# Reading the interface of a minibinder for a TraY domain protein

The binder covers a broad surface of a TraY domain-containing protein from Oscillospiraceae: an exposed strand near the N-terminus and the largely hydrophobic faces of the helices that follow. The 72-residue minibinder meets it with one strand and two helices. All structures and effects on binding described here are computed, not measured.

Target sequence: MKQTYSIPVRLSDELMRKLLYVSEAEGRTPNNQFTFMLRNNIQYFEKVHGKISPATLAKYDLTPYAAPAETEPKQSETEEPHQ

Starting binder: MKIVELTVTIPEDDSPEDRALLVFAILASKALMGELDDSMSEEELLIGRSFAEGFVNNLLERVKKLTGEDNQ

Predicted structure:
Amino acid sequence: MKQTYSIPVRLSDELMRKLLYVSEAEGRTPNNQFTFMLRNNIQYFEKVHGKISPATLAKYDLTPYAAPAETEPKQSETEEPHQ
Amino acid sequence: MKIVELTVTIPEDDSPEDRALLVFAILASKALMGELDDSMSEEELLIGRSFAEGFVNNLLERVKKLTGEDNQ
């Protein structure tokens, strides 16, 4: 089972509405549209500035953003709650 | 001005590209909220500014294409 990460991104409601509009028109979920465009932004960034250093990538602790691995039944709520 | 939240879900991958996606998402949130500061590395500041300018401009351009800015 793959680990997933959930990152809360705060933005203005105006920008969110534009993202939702484009997402619907281009046939993607808002999540997928955001990550699709973010990947493009990263590719351009790395073309201009070089690969992001491993030190910068390692600086960020991802544990607070980890979505449920196999041991987080509260999100599904169909499993035993006293895990 | 109203602030809303988009939860961005990214699968863990064994590649640096997915980790970069996660780091960019974190820095994008900071950039949008005006939380970038000089204590961050130059690379972190470049990442946040690149998102705030490049991503937003690309989104606005896509909106213009969809709303009828078609070849006038």
């Amino acid at each position: 089972m793959k680990q997933t990460y959930s990152i809360p991104v705060r933005l203005s409601d105006e920008l969110m509405r534009k993202l939702l509009y484009v997402s619907e028109a281009e046939g993607r979920t808002p999540n997928n549209q955001f990550t699709f465009m973010l990947r493009n932004n990263i590719q351009y960034f790395e073309k201009v500035h070089g690969k992001i250093s491993p030190a910068t990538l390692a600086k960020y602790d991802l544990t607070p953003y980890a979505a449920p691995a196999e041991t987080e039944p509260k999100q599904s709520e169909t499993e035993e709650p006293h895990q | 001005m109203k602030i809303v939240e988009l939860t961005v879900t990214i699968p863990e991958d064994d590649s640096p590209e997915d980790r970069a996606l996660l780091v960019f998402a974190i820095l994008a949130s900071k950039a949008l909220m005006g939380e970038l500061d000089d204590s961050m590395s130059e690379e972190e500041l470049l990442i946040g500014r690149s998102f705030a300018e490049g991503f937003v401009n690309n989104l606005l351009e896509r909106v213009k294409k969809l709303t009828g800015e078609d070849n006038q």

Each step makes one or more swaps in the binder and is compared with the parent sequence, the best design so far.

## The strand ends and the rim

Q: Binder Glu12 pairs backbones with target Gln3 and rests against Gln3 and Tyr5. What does alanine in place of Glu12 do?

A: It is predicted to boost binding and is kept. Alanine retains the backbone bond and the Tyr5 contact, while neighboring binder residues reach target Lys2. A smaller, uncharged side chain may let the strand end settle.

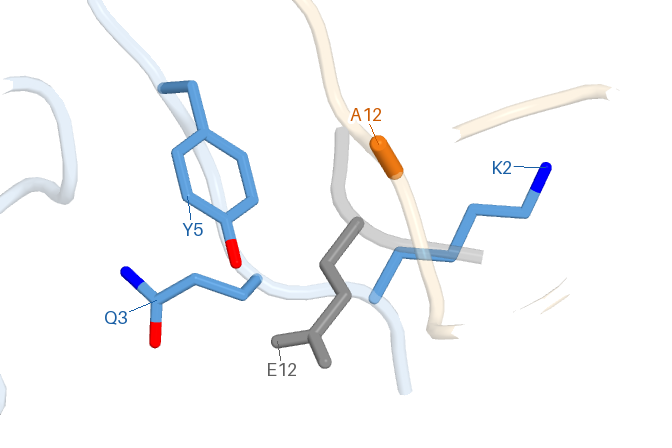
Alanine (orange) in place of Glu12 (gray), with target Lys2, Gln3 and Tyr5 (blue). Throughout, dashed lines are the polar contacts of just the one model drawn; the discussion ignores those that don't recur across predictions.

Q: Binder Glu44 forms a salt bridge with target Lys59 and a hydrogen bond with Tyr60. How does glutamine in place of Glu44 fare?

A: Predicted binding is essentially unchanged, so glutamate stays. Glutamine hydrogen-bonds to both target residues, which may offset the lost salt bridge.

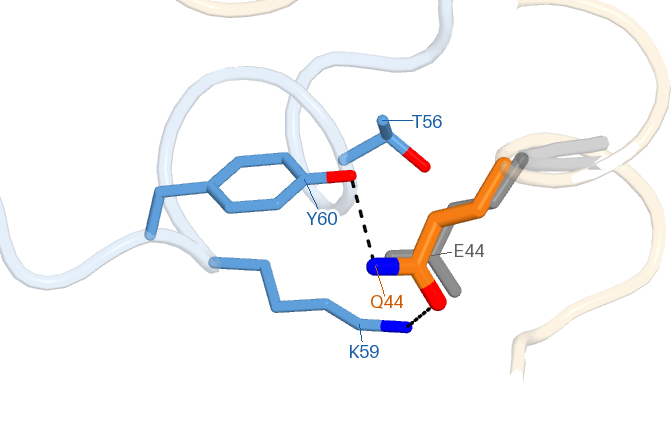
Glutamine in place of Glu44, with target Thr56, Lys59 and Tyr60.

Q: Binder Met1 has no lasting contact with the target. What follows from serine in place of Met1?

A: Predicted affinity increases, and serine joins the parent sequence. It makes no lasting contact either, so the gain has no clear structural explanation.

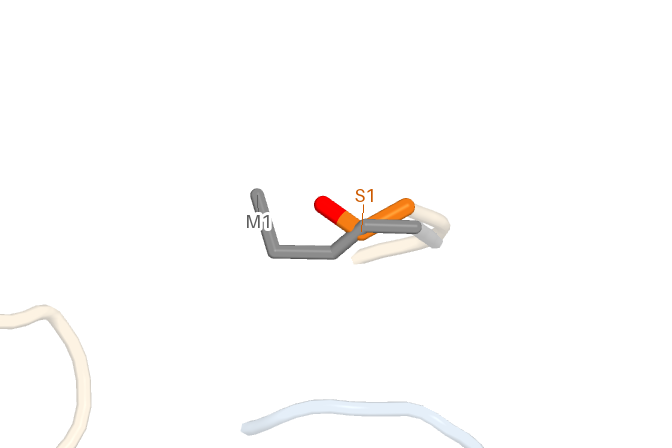
Serine in place of Met1, with no target residue close enough to show.

## The second helix and the N-terminus

Q: Binder Leu59 lies among target Leu15, Lys18, Leu19, Val22 and Met37. What about phenylalanine in place of Leu59?

A: The swap is computed to be unfavorable and is dropped. The ring touches the same residues, but binder Val56 loses target Leu15, suggesting that the added bulk disturbs nearby packing.

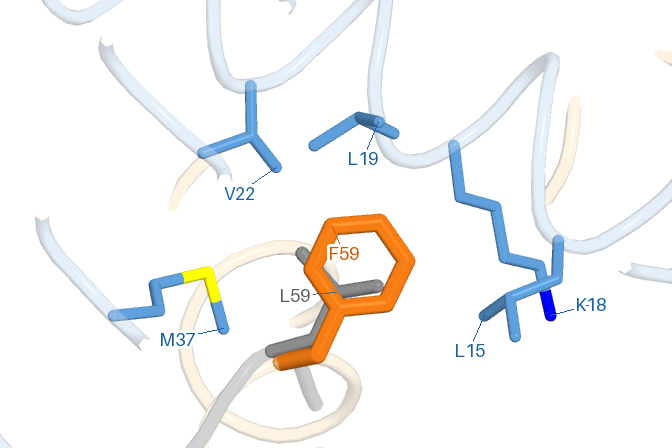
Phenylalanine in place of Leu59, with target Leu15, Lys18, Leu19, Val22 and Met37.

Q: Binder Phe51 touches target Phe34 and Leu38. What is the effect of methionine in place of Phe51?

A: It is expected to enhance affinity and carries forward. Methionine reaches target Leu38, Asn41, Ile42 and Phe45, and its backbone hydrogen-bonds to Asn41. A long, flexible chain probably follows this helical face better than a rigid ring.

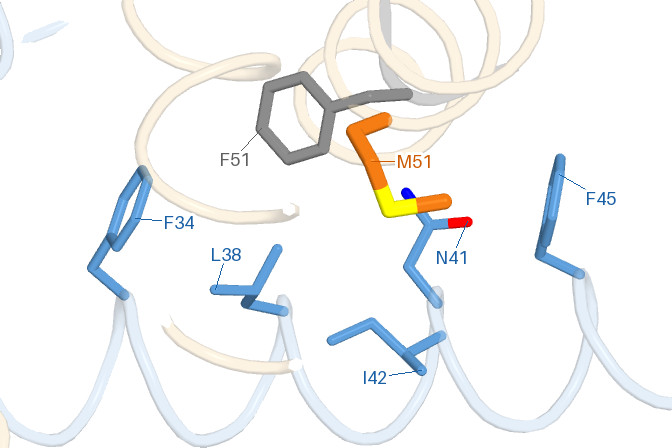
Methionine in place of Phe51, with target Phe34, Leu38, Asn41, Ile42 and Phe45.

Q: Binder Lys2 shares a backbone hydrogen bond with target Asp13. How does serine in place of Lys2 compare?

A: Predicted affinity stays about level, and lysine remains. The bond survives, as expected for one that needs no particular side chain.

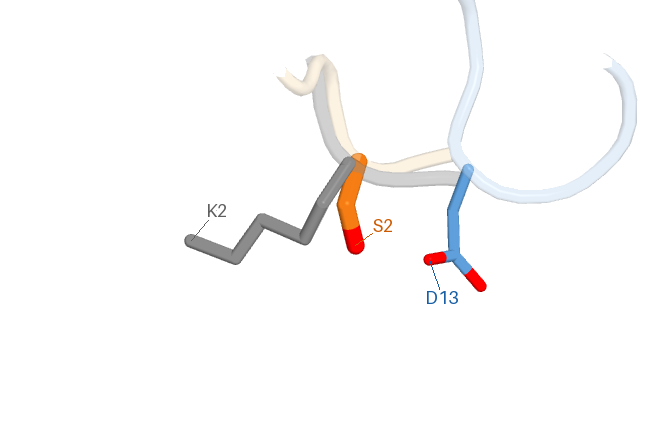
Serine in place of Lys2, with target Asp13.

Q: Binder Leu60 leans on target Lys18. What happens with tyrosine in place of Leu60?

A: The step is computed to be roughly neutral and is not adopted. Tyrosine also meets only Lys18, so its ring seems to add little.

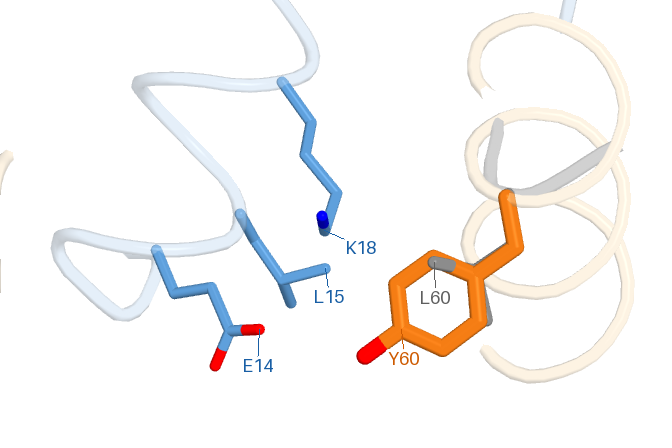
Tyrosine in place of Leu60, with target Glu14, Leu15 and Lys18.

## Across both helices

Q: Binder Val23 touches target Ile52, Leu57 and Tyr60, while binder Met33 and Ser50 touch target Arg10 and Phe45, respectively. What comes of isoleucine in place of Val23, with alanine in place of both Met33 and Ser50?

A: Predicted binding is improved, and all three are kept. Ile23 adds target Thr56, Ala33 only grazes Arg10, and Ala50 still meets Phe45. Fuller packing or alanine's preference for helices could contribute, but no single swap can be credited.

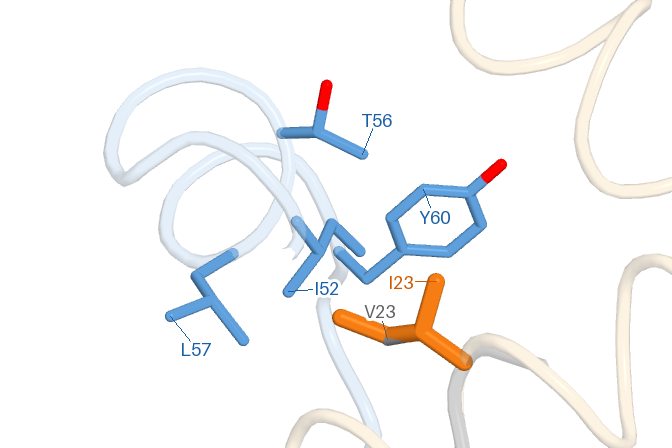
Isoleucine in place of Val23, with target Ile52, Thr56, Leu57 and Tyr60.

Q: Binder Ile3 touches target Arg10 and Leu11, binder Ile26 touches target Ile7, Tyr60 and Tyr65, and binder Met51 spans target Leu38 to Phe45. What results from glutamate in place of Ile3, alanine in place of Ile26 and phenylalanine in place of Met51?

A: Predicted affinity decreases sharply, so the parent sequence stands. Glu3 gains a salt bridge with Arg10, but Ala26 keeps only Tyr65 and Phe51 only Leu38. The lost packing plausibly outweighs the new charge pair.

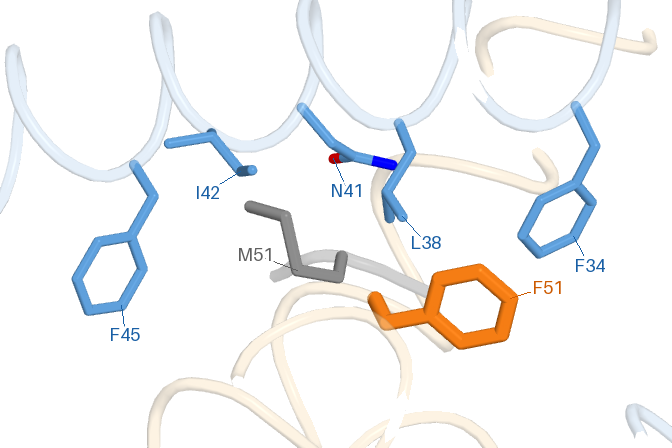
Phenylalanine in place of Met51, with target Phe34, Leu38, Asn41, Ile42 and Phe45.

Q: Binder Leu59 now contacts target Lys18, Leu19, Val22 and Met37. How does phenylalanine in place of Leu59 fare in this parent sequence?

A: It is again predicted to diminish binding, and leucine stays. The ring misses Val22, and binder Met51 loses target Leu38, consistent with a site too tight for phenylalanine.

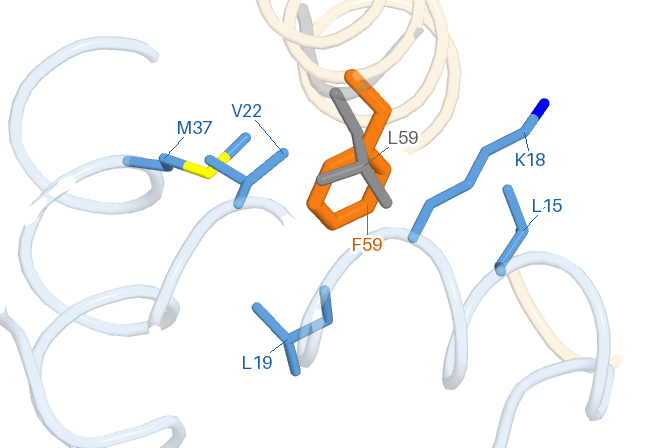
Phenylalanine in place of Leu59, with target Lys18, Leu19, Val22 and Met37.

Q: Binder Glu44 still bonds with target Lys59 and Tyr60. What does lysine in place of Glu44 do?

A: Predicted binding is reduced, and the swap is set aside. Lysine touches Tyr60 but makes neither bond. Since glutamine is tolerated, the likely cost is repulsion from Lys59 or lost hydrogen bonding.

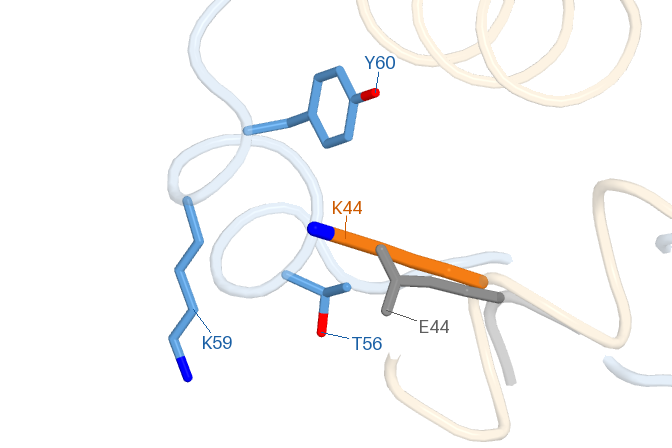
Lysine in place of Glu44, with target Thr56, Lys59 and Tyr60.

Q: Binder Ala25 grazes target Ile7 and Leu38, binder Ile26 meets target Ile7, Tyr60 and Tyr65, and binder Asn58 meets target Met37. What about leucine in place of Ala25, valine in place of Ile26 and isoleucine in place of Asn58?

A: The set is expected to reduce affinity and is discarded. Leu25 fits against target Ile7, Phe34 and Leu38, and Ile58 adds target Asn41, but Val26 retains only Tyr65. Shortening position 26 or crowding at 25 may be responsible.

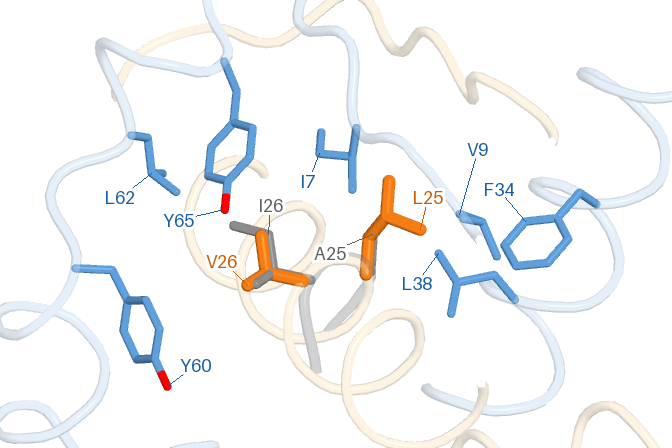
Valine in place of Ile26 and leucine in place of Ala25, with target Ile7, Phe34, Leu38, Tyr60 and Tyr65.

## The strand, its loop and the central face

Q: Binder Ile10 pairs backbones with target Tyr5 and touches Thr35. Binder Ala20 brushes target Ile52 and Leu57, and binder Glu35 forms a salt bridge with target Arg10. What follows from arginine in place of Ile10, leucine in place of Ala20 and tyrosine in place of Glu35?

A: Together they are computed to be highly unfavorable, and none is kept. The new arginine holds the backbone bond but sits near target Arg39, Leu20 meets target Ile42 and Ile52, and Tyr35 cannot form the salt bridge. Poorer charge matching is a plausible cause.

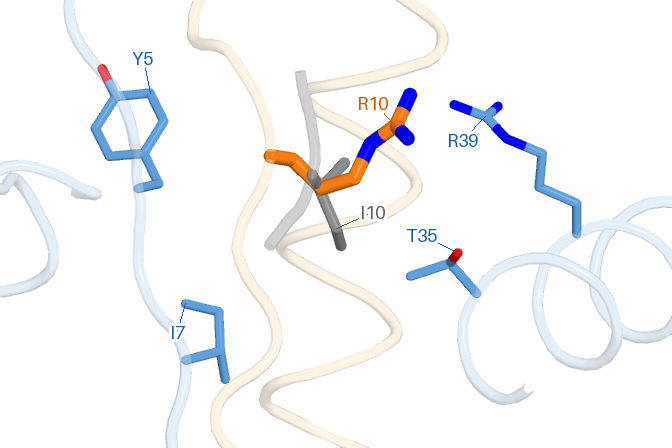
Arginine in place of Ile10, with target Tyr5, Ile7, Thr35 and Arg39.

Q: Binder Lys2 bonds to target Asp13, binder Leu21 touches target Leu38 and Arg39, and binder Met51 covers target Leu38, Asn41, Ile42 and Phe45. How does threonine in place of both Lys2 and Met51 fare alongside glutamine in place of Leu21?

A: Predicted affinity decreases, leaving the parent sequence as it is. Both threonines keep only backbone hydrogen bonds, and Gln21 shifts to Ile42. Lost hydrophobic contact at 21, 51 or both probably matters.

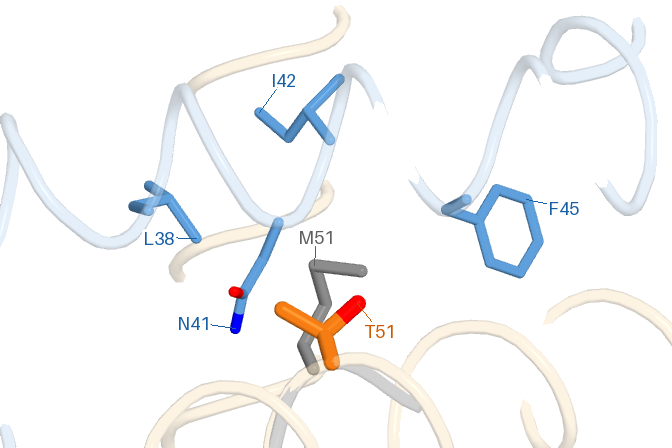
Threonine in place of Met51, with target Leu38, Asn41, Ile42 and Phe45.

Q: Binder Ile26 sits among target Ile7, Tyr60 and Tyr65. What happens with arginine in place of Ile26?

A: It is predicted to diminish binding greatly, so isoleucine stays. Arginine hydrogen-bonds to Tyr65 but leaves the other two, suggesting that this pocket suits a nonpolar side chain that fills it.

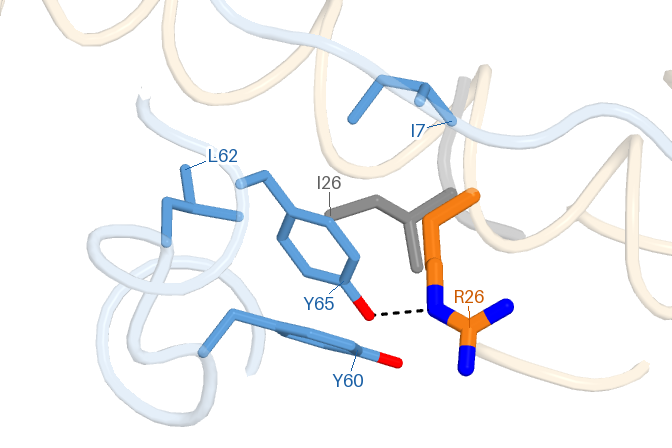
Arginine in place of Ile26, with target Ile7, Tyr60, Leu62 and Tyr65.

Q: Binder Asp13, in the loop after the strand, lies against target Lys2. What does methionine in place of Asp13 do?

A: Predicted binding is much reduced, and aspartate remains. Methionine still touches that lysine, but binder Asp18 loses its salt bridge to it, and binder Thr9 loses target Thr4. Aspartate may help through its charge or by shaping the loop.

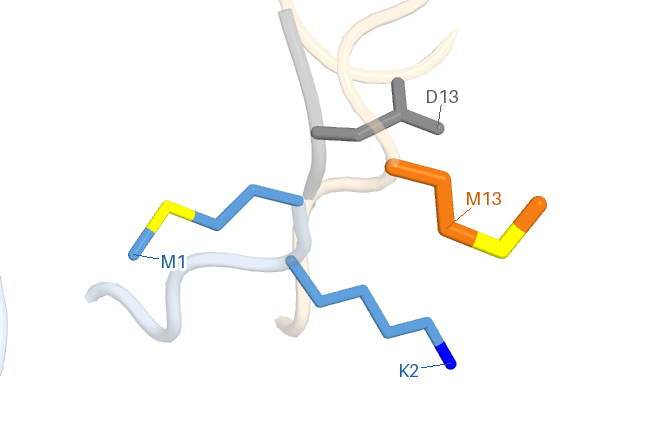
Methionine in place of Asp13, with target Met1 and Lys2.

Q: Binder Phe55 contacts target Leu11, Leu19, Phe34 and Met37. How does valine in place of Phe55 compare?

A: This swap is expected to reduce affinity and is dropped. Valine reaches only Phe34, probably leaving the hydrophobic pocket underfilled.

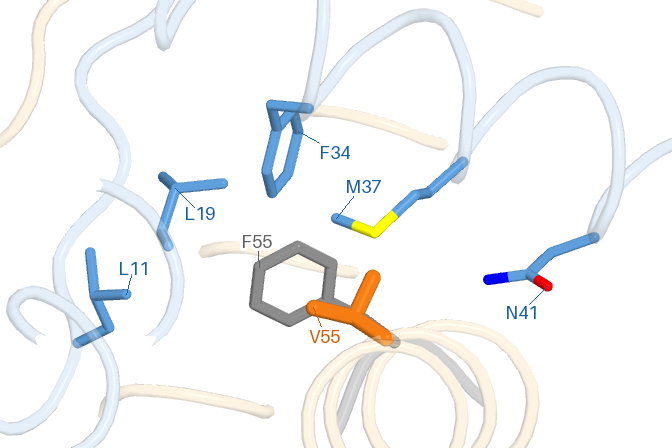
Valine in place of Phe55, with target Leu11, Leu19, Phe34 and Met37.

## The whole interface

The best design carries Ser1, Ala12, Ile23, Ala33, Ala50 and Met51, and its predicted binding is far better than that of the start.

Final binder: SKIVELTVTIPADDSPEDRALLIFAILASKALAGELDDSMSEEELLIGRAMAEGFVNNLLERVKKLTGEDNQ

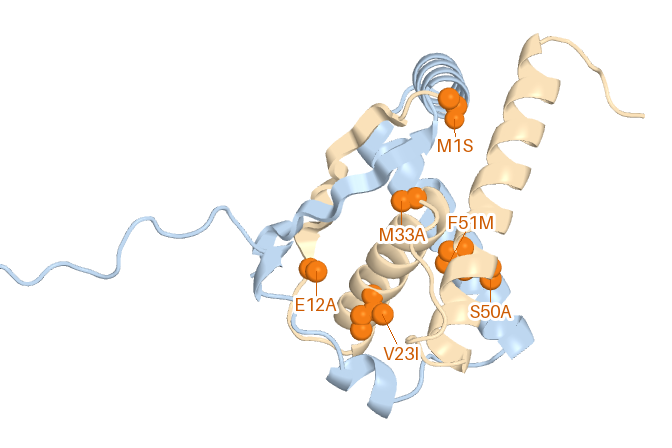
The final complex, with the target pale blue, the binder pale orange and side chains that differ from the start as orange spheres.

The predictions favor a binder strand paired with target residues 3 to 11, ending in a small side chain at binder position 12 and followed by aspartate at 13. Serine is preferred to methionine at 1, for unclear reasons.

On the binder's helices, they favor nonpolar side chains matched to each site: isoleucine at 26, flexible methionine at 51, a large ring at 55 and leucine at 59. Ile23, Ala33 and Ala50 are supported only as a group. At 44, glutamate or glutamine can bond with target Lys59 and Tyr60.

They argue against arginine at 26, lysine at 44, phenylalanine at 51 or 59, and a small residue at 55. Combined swaps also suggest, less directly, avoiding short side chains at 26 and 51 and positive charge beside target Arg39.